Nanobody variants against a Bacteroidota arsenate reductase

The site on this arsenate reductase from Bacteroidota poses a problem of mixed chemistry. Aspartates and glutamates, many of them on loops, lie among a few hydrophobic side chains and a lysine. A binder has to cover the nonpolar surface while compensating any polar group that it takes out of water.

Target sequence: MEHKKKIEMELKFIYNSNQLKEREALAYIKSLDKHVINELDVHKMNITESQLADLARKLDVEVAGLLDEEKEYYQDNLKGKDLSENDILGIIASHPEVLKTPIVSSHESATFVGSSYDFNNIDLEFSSNKGELSNPDEKDN

Starting nanobody: QLQLVESGGGLVQAGGSMRLSCAASRNIRLYRFGWHRQAPGKQRELVAKIGWRKPSYADSVKGRFTISRDNTKNTVYLQMNSLKVEDTAVYYCAAYSVLSHRFYWGQGTQVTVSS

Structure prediction before any mutation:
């Protein structure tokens, strides 16, 4: 019998518990029993400006990329405004419903969880360089 | 559906310069980009990539090529200097969505470097 070494990671699952799809996504990733899942429910817990800045860095997006443009708060209050990074961080910290969620984060990187995202891809995203901007030769066309 | 259109290719003398453009059909805030090339009979290779963080390059083009992005124009550029005959290839713009985790490719633009 050959032992396959599993990579067990501590992952932070950042989500809004008001959203059914996000509660379902959390339940699914926990059911896989692959990783230690630390929950951060932005509906119930404060998320700080420094945590948000760290998320943008790990996601490799600008701070404005953290905003969920589909949210009512964005449409009513933020659309069309010229906001600084500090403004955006403060707004999200005060109105966390406007944060684009879910996000899965490790020590070194993070990724958004889309509705069509395959959770088996999380290991590829966090254990190799392919997840950040993958090898172009992996497509055999 | 993100569409990418490359432009700026053509014929150039060795030692010359050329700038490729990749126009995207929508806001590119949540996309990472790469320029790839494929010479006849060879596999497609990554030449340069850029996200929010520092760009990176293949060893064969370091110091000669520069990738950049202009999010207000939804356009990505590849500035190619000190061109060599071995840079002759079809150059493709590629985008990776950080939301959907899908890749999108342009149709390519031919770059031919004559000696």
């Amino acid at each position: 019998m050959e032992h396959k070494k599993k990579i067990e990671m501590e992952l932070k699952f950042i989500y809004n518990s008001n959203q059914l799809k996000e509660r379902e996504a959390l339940a699914y990733i926990k059911s896989l029993d692959k990783h230690v899942i630390n929950e951060l429910d932005v509906h119930k817990m404060n998320i700080t400006e420094s945590q948000l800045a760290d998320l943008a860095r790990k996601l490799d997006v600008e701070v404005a990329g953290l905003l969920d443009e589909e949210k009512e708060y964005y449409q009513d209050n933020l659309k069309g405004k010229d906001l600084s990074e500090n403004d955006i961080l403060g707004i999200i910290a005060s109105h966390p419903e406007v944060l684009k969620t879910p996000i899965v984060s490790s020590h070194e990187s993070a990724t958004f969880v889309g509705s069509s995202y395959d959770f088996n891809n999380i290991d590829l995203e966090f254990s190799s360089n392919k997840g950040e901007l993958s090898n172009p030769d992996e497509k055999d066309n | 559906q993100l569409q990418l259109v490359e432009s700026g290719g053509g014929l150039v003398q060795a030692g010359g310069s050329m700038r490729l453009s990749c126009a995207a059909s929508r806001n590119i805030r949540l996309y990472r980009f790469g320029w790839h090339r494929q010479a006849p009979g060879k596999q497609r290779e990554l030449v340069a990539k850029i996200g929010w963080r520092k760009p990176s390059y293949a060893d064969s083009v370091k110091g000669r090529f520069t990738i950049s992005r202009d999010n207000t124009k939804n356009t990505v550029y590849l500035q190619m200097n000190s061109l060599k005959v071995e840079d002759t290839a079809v150059y493709y713009c590629a985008a990776y969505s950080v939301l959907s985790h899908r890749f999108y490719w342009g149709q390519g633009t031919q770059v031919t470097v004559s000696s």

All structures and effects on binding are computed, and none has been tested experimentally. Each round makes one replacement in the template, the best binder so far. Numbering runs sequentially along each chain and follows no antibody scheme.

1. Predicted affinity for Arg32→His, in CDR1: improved. Arginine forms a salt bridge with target Asp60, hydrogen-bonds to the Leu59 backbone and touches Glu132. Histidine instead rests against Asp60 and bonds to its backbone, while binder Trp52 gains a backbone-to-backbone hydrogen bond with the same residue. A closer fit to this loop may outweigh the lost charge pair. His32 enters the template.

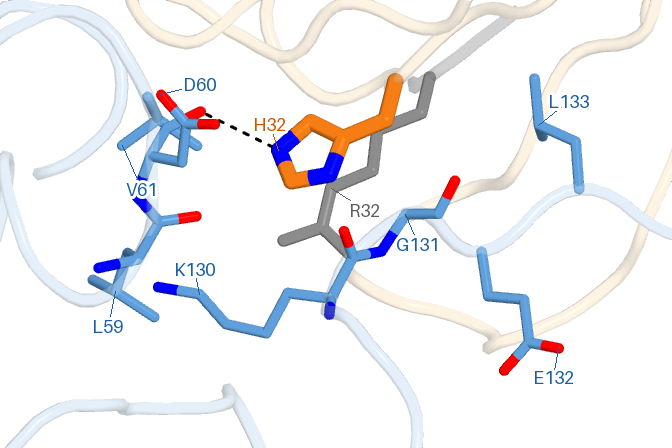
Arg32→His near target Leu59, Asp60 and Glu132, with the old side chain gray, the new one orange and target residues blue. Each close-up shows one of several predicted models, with close polar atoms joined by dashes; the text follows the consensus of the predictions, so the two can differ.

2. In the Arg29→Asn variant, the modeled interaction with the target is greatly weakened. This CDR1 arginine lies against target Glu62 and forms a salt bridge with it. With the shorter, neutral asparagine, no reliable binding pose emerges, plausibly because that pairing is gone.

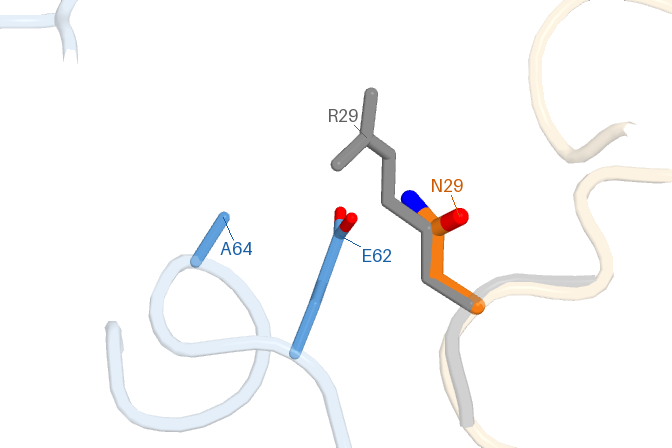
Arg29→Asn, overlaid on the template's pose, near target Glu62 and Ala64.

3. Expected affinity after Ala95→Phe, in CDR3: sharply reduced. Alanine has no consistent contact with the target, and the variant cannot be placed with confidence. Lost contacts do not explain this, although the large ring might disturb the base of the binder's loop.

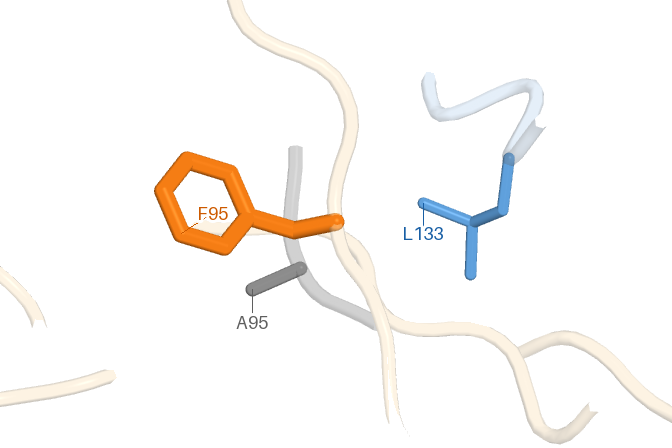
Ala95→Phe, overlaid on the template's pose, near target Leu133.

4. Predicted affinity for Val98→Phe, in CDR3: severely compromised. Valine sits against target Phe112, whereas phenylalanine leaves the binding orientation uncertain. Both are hydrophobic, so size or shape is the likely difficulty.

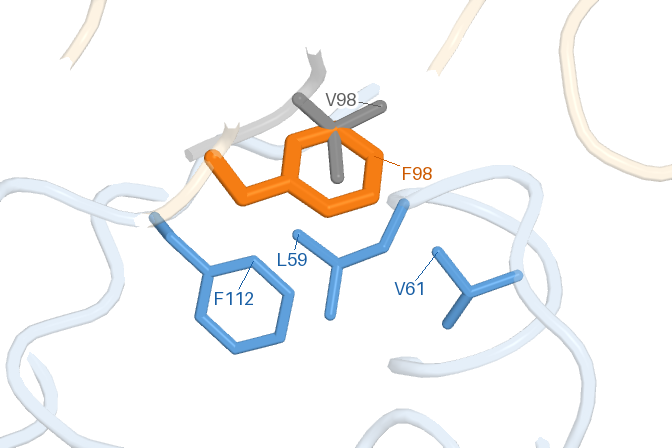
Val98→Phe with target Leu59, Val61 and Phe112.

5. In the Trp52→Phe variant, predicted binding is roughly preserved. Either ring at this CDR2 position lies across target Asp60, Val61 and Glu62. The binder's backbone keeps a hydrogen bond to Asp60, though the backbone-to-backbone bond drops out. The smaller aromatic appears sufficient but offers no clear gain, so the template keeps Trp52.

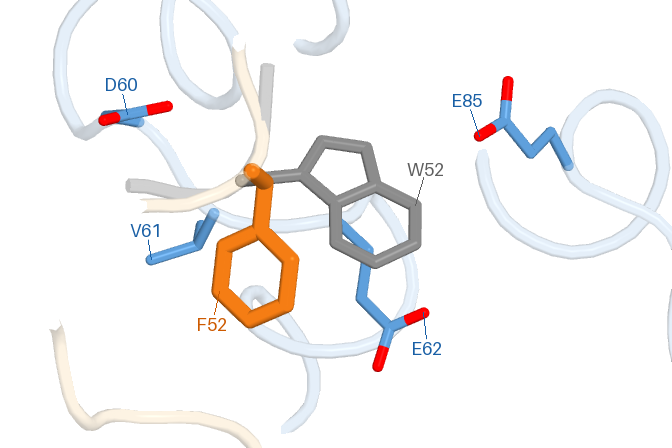
Trp52→Phe with target Asp60, Val61 and Glu62.

6. Computed affinity after Leu99→Ile, in CDR3: essentially unchanged. Both isomers contact target Lys100 and Phe112, which suggests that the position of the branch matters little. Leu99 stays for the next round.

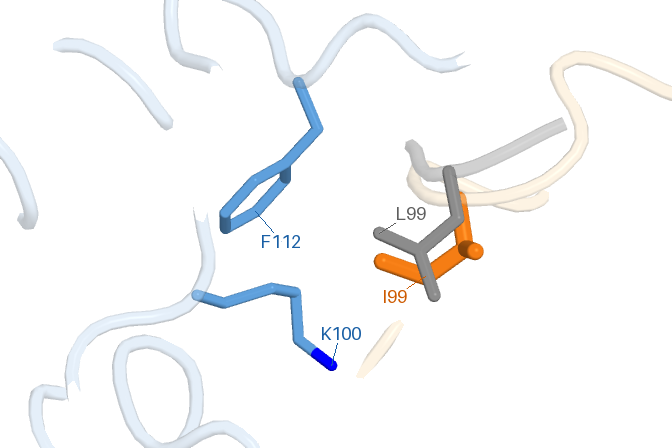
Leu99→Ile with target Lys100 and Phe112.

7. Predicted affinity for Trp52→Asn: severely compromised. Tryptophan covers the target from Asp60 to Glu62, and asparagine yields no convincing complex. Since phenylalanine is tolerated, the small polar amide probably lacks the broad face needed here.

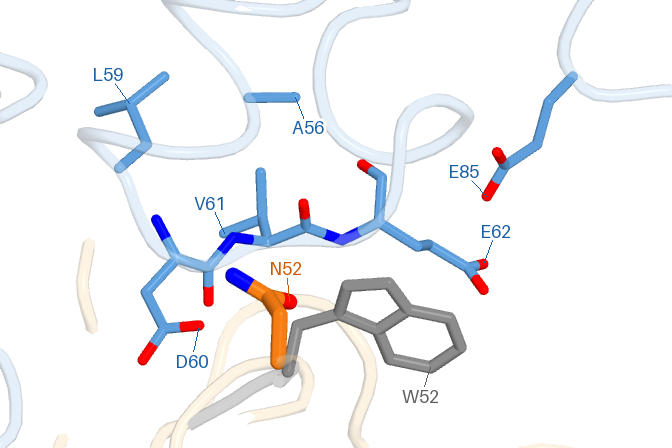
Trp52→Asn, overlaid on the template's pose, near target Asp60, Val61 and Glu62.

8. In the Gly51→His variant, the modeled interaction is much weaker. This CDR2 glycine only grazes target Asp60, and histidine gives no dependable pose. A ring may not fit here, or it may displace the binder's neighboring Trp52.

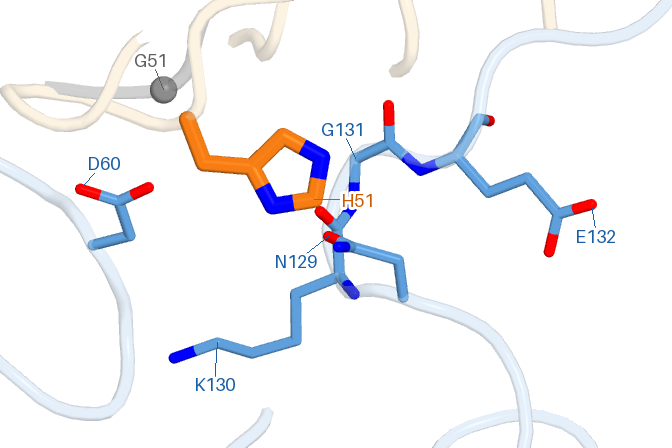
Gly51→His, overlaid on the template's pose, near target Asp60, Lys130 and Glu132.

9. Expected affinity after Arg29→Leu: greatly reduced. Leucine offers a nonpolar surface but cannot reproduce the salt bridge to target Glu62, and the variant has no well-defined placement. Together with the asparagine result, this points to arginine's charge, and perhaps its reach.

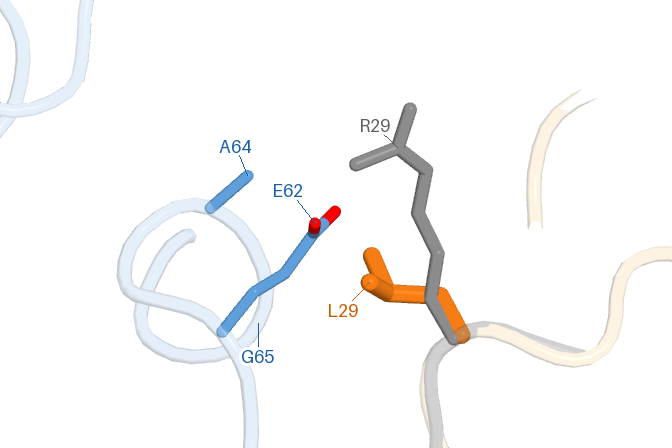
Arg29→Leu, overlaid on the template's pose, near target Glu62, Ala64 and Gly65.

10. Predicted affinity for Gly51→Ser: heavily compromised. Glycine's marginal contact with target Asp60 does not explain why even serine leaves the complex uncertain. The position may need the absence of a side chain, or a backbone conformation that glycine adopts most easily.

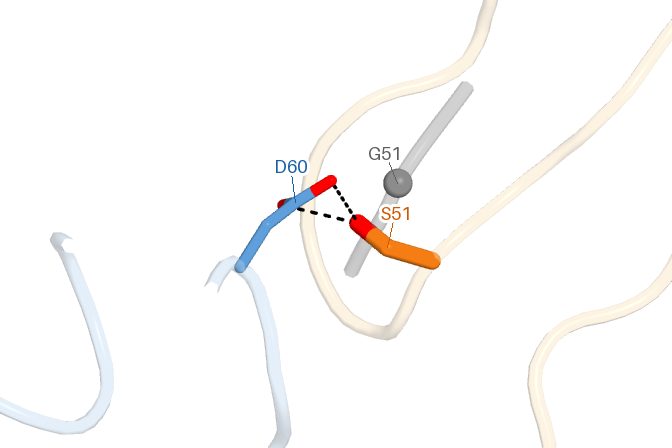
Gly51→Ser beside target Asp60.

11. In the His32→Asp variant, computed binding is far weaker. Histidine contacts target Asp60 and bonds to its backbone, whereas aspartate produces no credible pose. Repulsion between the two carboxylates could compound the loss of the ring and its hydrogen bond.

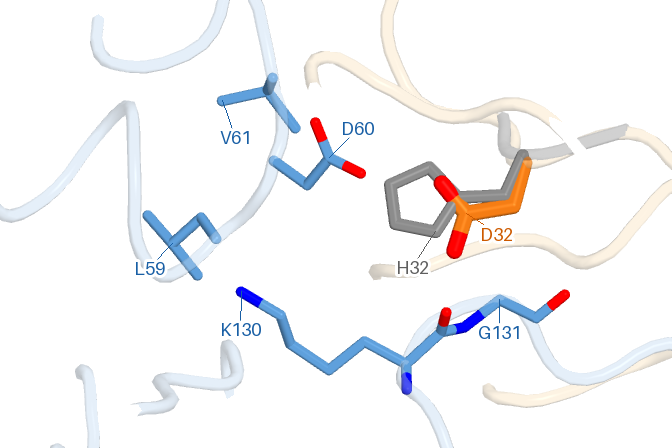
His32→Asp, overlaid on the template's pose, near target Leu59, Asp60 and Val61.

12. Expected affinity after His101→Gly, in CDR3: sharply reduced. Histidine hydrogen-bonds to the backbone of target Phe112 and lies against Asp118 and Glu125. The glycine variant has no reliable placement, probably because it removes those side-chain contacts and may also loosen the loop.

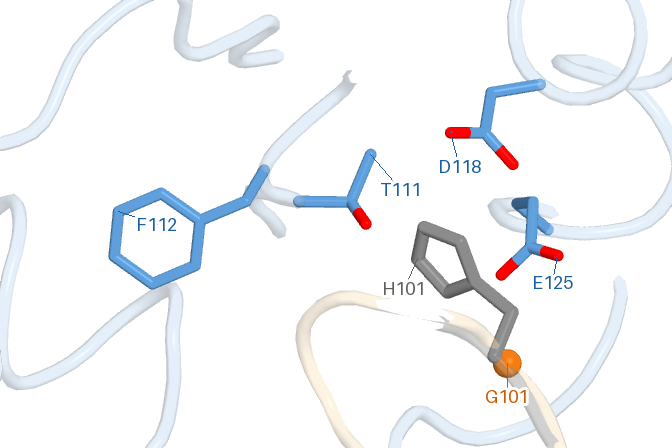
His101→Gly, overlaid on the template's pose, near target Thr111, Phe112, Asp118 and Glu125.

13. Predicted affinity for Trp52→Arg: severely compromised. Although tryptophan touches two target acids, Asp60 and Glu62, as well as Val61, arginine gives no trustworthy complex. Complementary charge apparently cannot stand in for aromatic packing at this position.

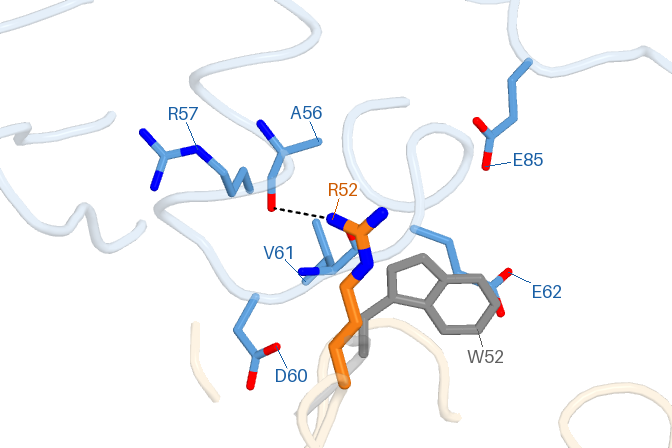
Trp52→Arg with target Arg57, Asp60, Val61 and Glu62.

14. In the Leu99→Arg variant, the modeled interaction is greatly strengthened. Arginine keeps leucine's contacts with target Lys100 and Phe112 and adds hydrogen bonds to the backbone of Gly65 and Leu67. Its aliphatic stem seems to preserve the packing while its guanidinium reaches carbonyl oxygens, outweighing the like charge of nearby Lys100. Elsewhere, binder Phe103 gains contact with target Ser134, and binder Leu30 loses target Val61. Arg99 joins His32 in the template.

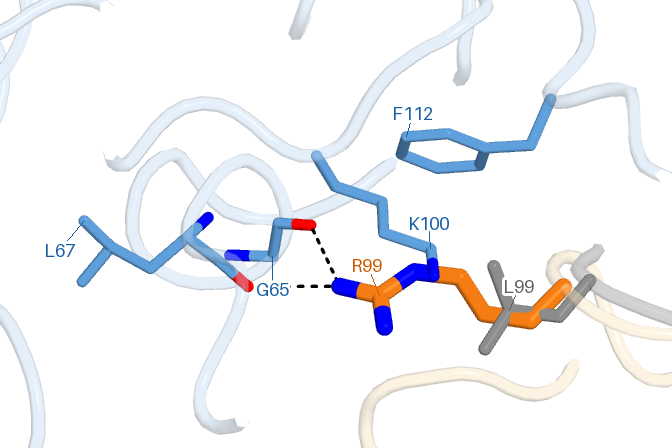
Leu99→Arg with target Gly65, Leu67, Lys100 and Phe112.

15. Computed affinity after His32→Ala: greatly reduced. A methyl group cannot make histidine's hydrogen bond to the backbone of target Asp60, and the binding orientation becomes uncertain. Because alanine is neutral, charge repulsion is probably not the whole explanation for the earlier aspartate result.

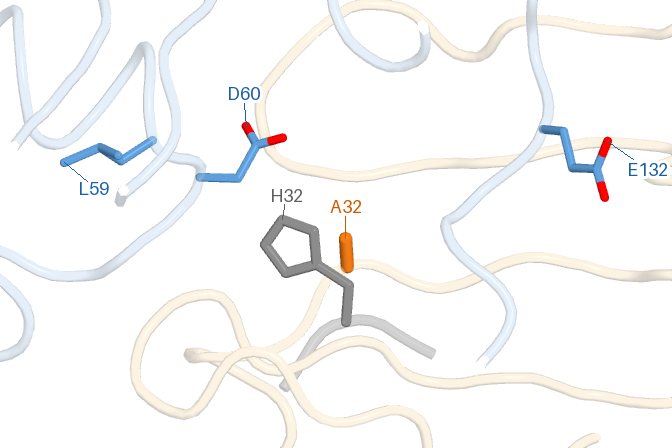
His32→Ala with target Leu59, Asp60 and Glu132.

16. Predicted affinity for His32→Tyr: heavily compromised. Tyrosine still touches target Asp60 and also reaches Leu133, but the hydrogen bond moves from the backbone of Asp60 to that of Leu59. Binder Val98 also loses contact with target Val61. The starting arginine bonds to Leu59 too, suggesting that longer side chains fit this loop less well than histidine.

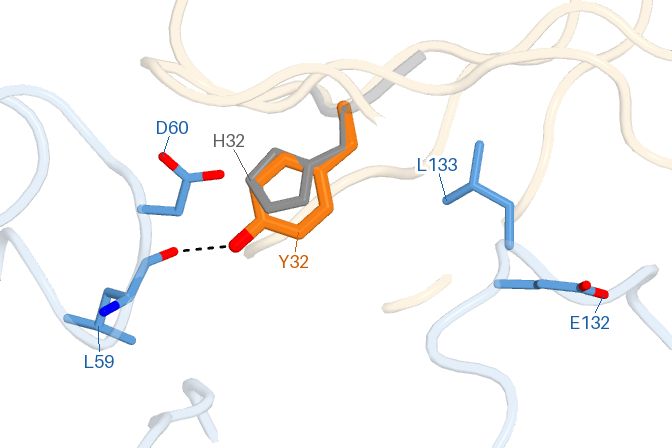
His32→Tyr with target Leu59, Asp60, Glu132 and Leu133.

17. In the Leu30→Tyr variant, predicted binding is much weaker. This CDR1 leucine rests on target Gly65, whereas tyrosine only brushes Val61 and Glu69, and the binder shifts. Binder His32 gains a hydrogen bond to the target's Leu59 backbone and binder Arg99 a salt bridge to target Glu69, while binder Phe103 leaves target Ser134. The new polar contacts apparently fail to offset a poorer fit.

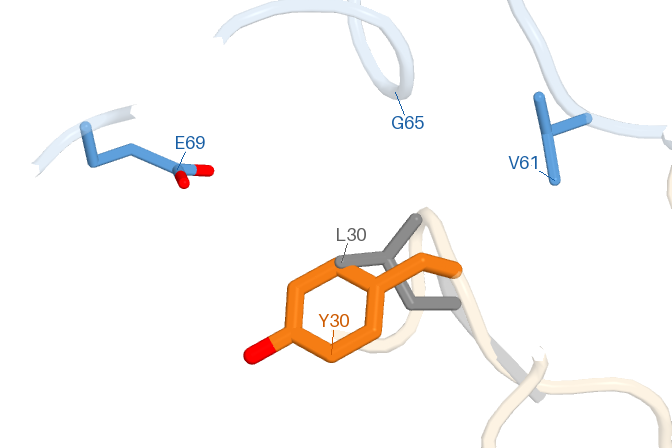
Leu30→Tyr with target Val61, Gly65 and Glu69.

18. Expected affinity after Tyr96→Arg, in CDR3: improved. Tyrosine's hydrogen bond to target Glu125 gives way to a salt bridge, and contact with Leu133 persists. Binder Arg99 also gains a salt bridge to target Glu69, while binder Phe103 loses target Ser134. The added charge pairing plausibly accounts for the gain, and Arg96 enters the template.

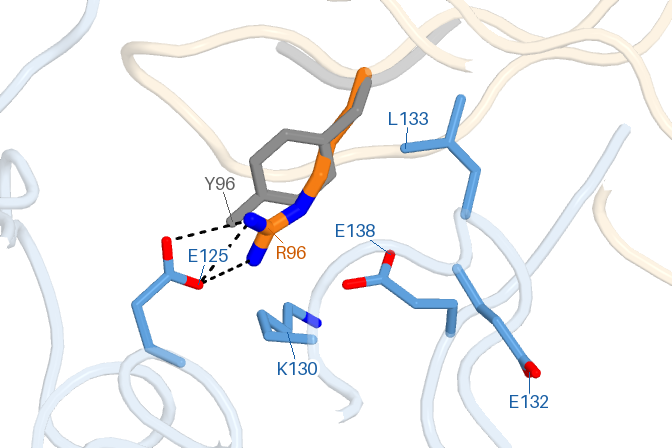
Tyr96→Arg with target Glu125, Leu133 and Glu138.

The best design overall carries Arg32→His, Tyr96→Arg and Leu99→Arg. It ranks far above the start in predicted binding, and its interface is modeled with confidence.

Final nanobody: QLQLVESGGGLVQAGGSMRLSCAASRNIRLYHFGWHRQAPGKQRELVAKIGWRKPSYADSVKGRFTISRDNTKNTVYLQMNSLKVEDTAVYYCAARSVRSHRFYWGQGTQVTVSS

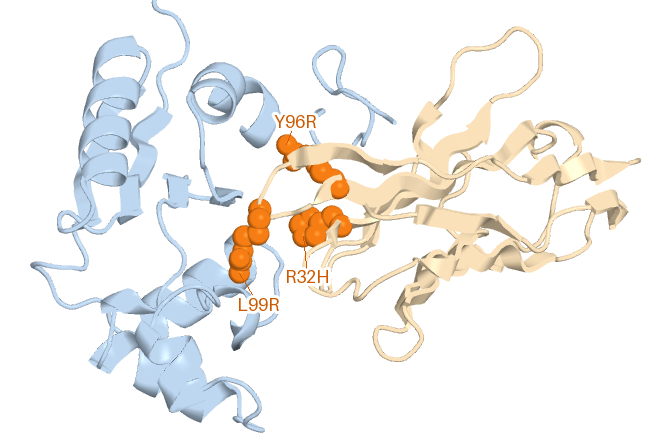
The final complex, with the target pale blue, the binder pale orange and the side chains of binder His32, Arg96 and Arg99 as orange spheres.

For this target, the predictions favor a close fit to the loop from Asp60 to Glu62. Binder position 32 does best with histidine, which bonds to the target backbone. Position 52 calls for an aromatic ring, either tryptophan or phenylalanine, and position 29 for an arginine that pairs with target Glu62.

In CDR3, they favor side chains that both pack and make polar bonds. Binder Arg96 pairs with target Glu125, and binder Arg99 reaches target Glu69 and the backbone of Gly65 and Leu67. Binder His101 hydrogen-bonds to target Thr111, Asp118 and the Phe112 backbone, while the binder's compact Val98 meets target Val61 and Phe112.

The predictions disfavor the bulkier replacements tried at binder Leu30, Gly51, Ala95 and Val98, along with loss of the charge at position 29, the aromatic ring at 52 or the histidines at 32 and 101. Acidic as the site is, arginine is not favored everywhere: it ranks below histidine at 32 and far below tryptophan at 52. It appears to help where it keeps the existing packing and also reaches a specific polar partner.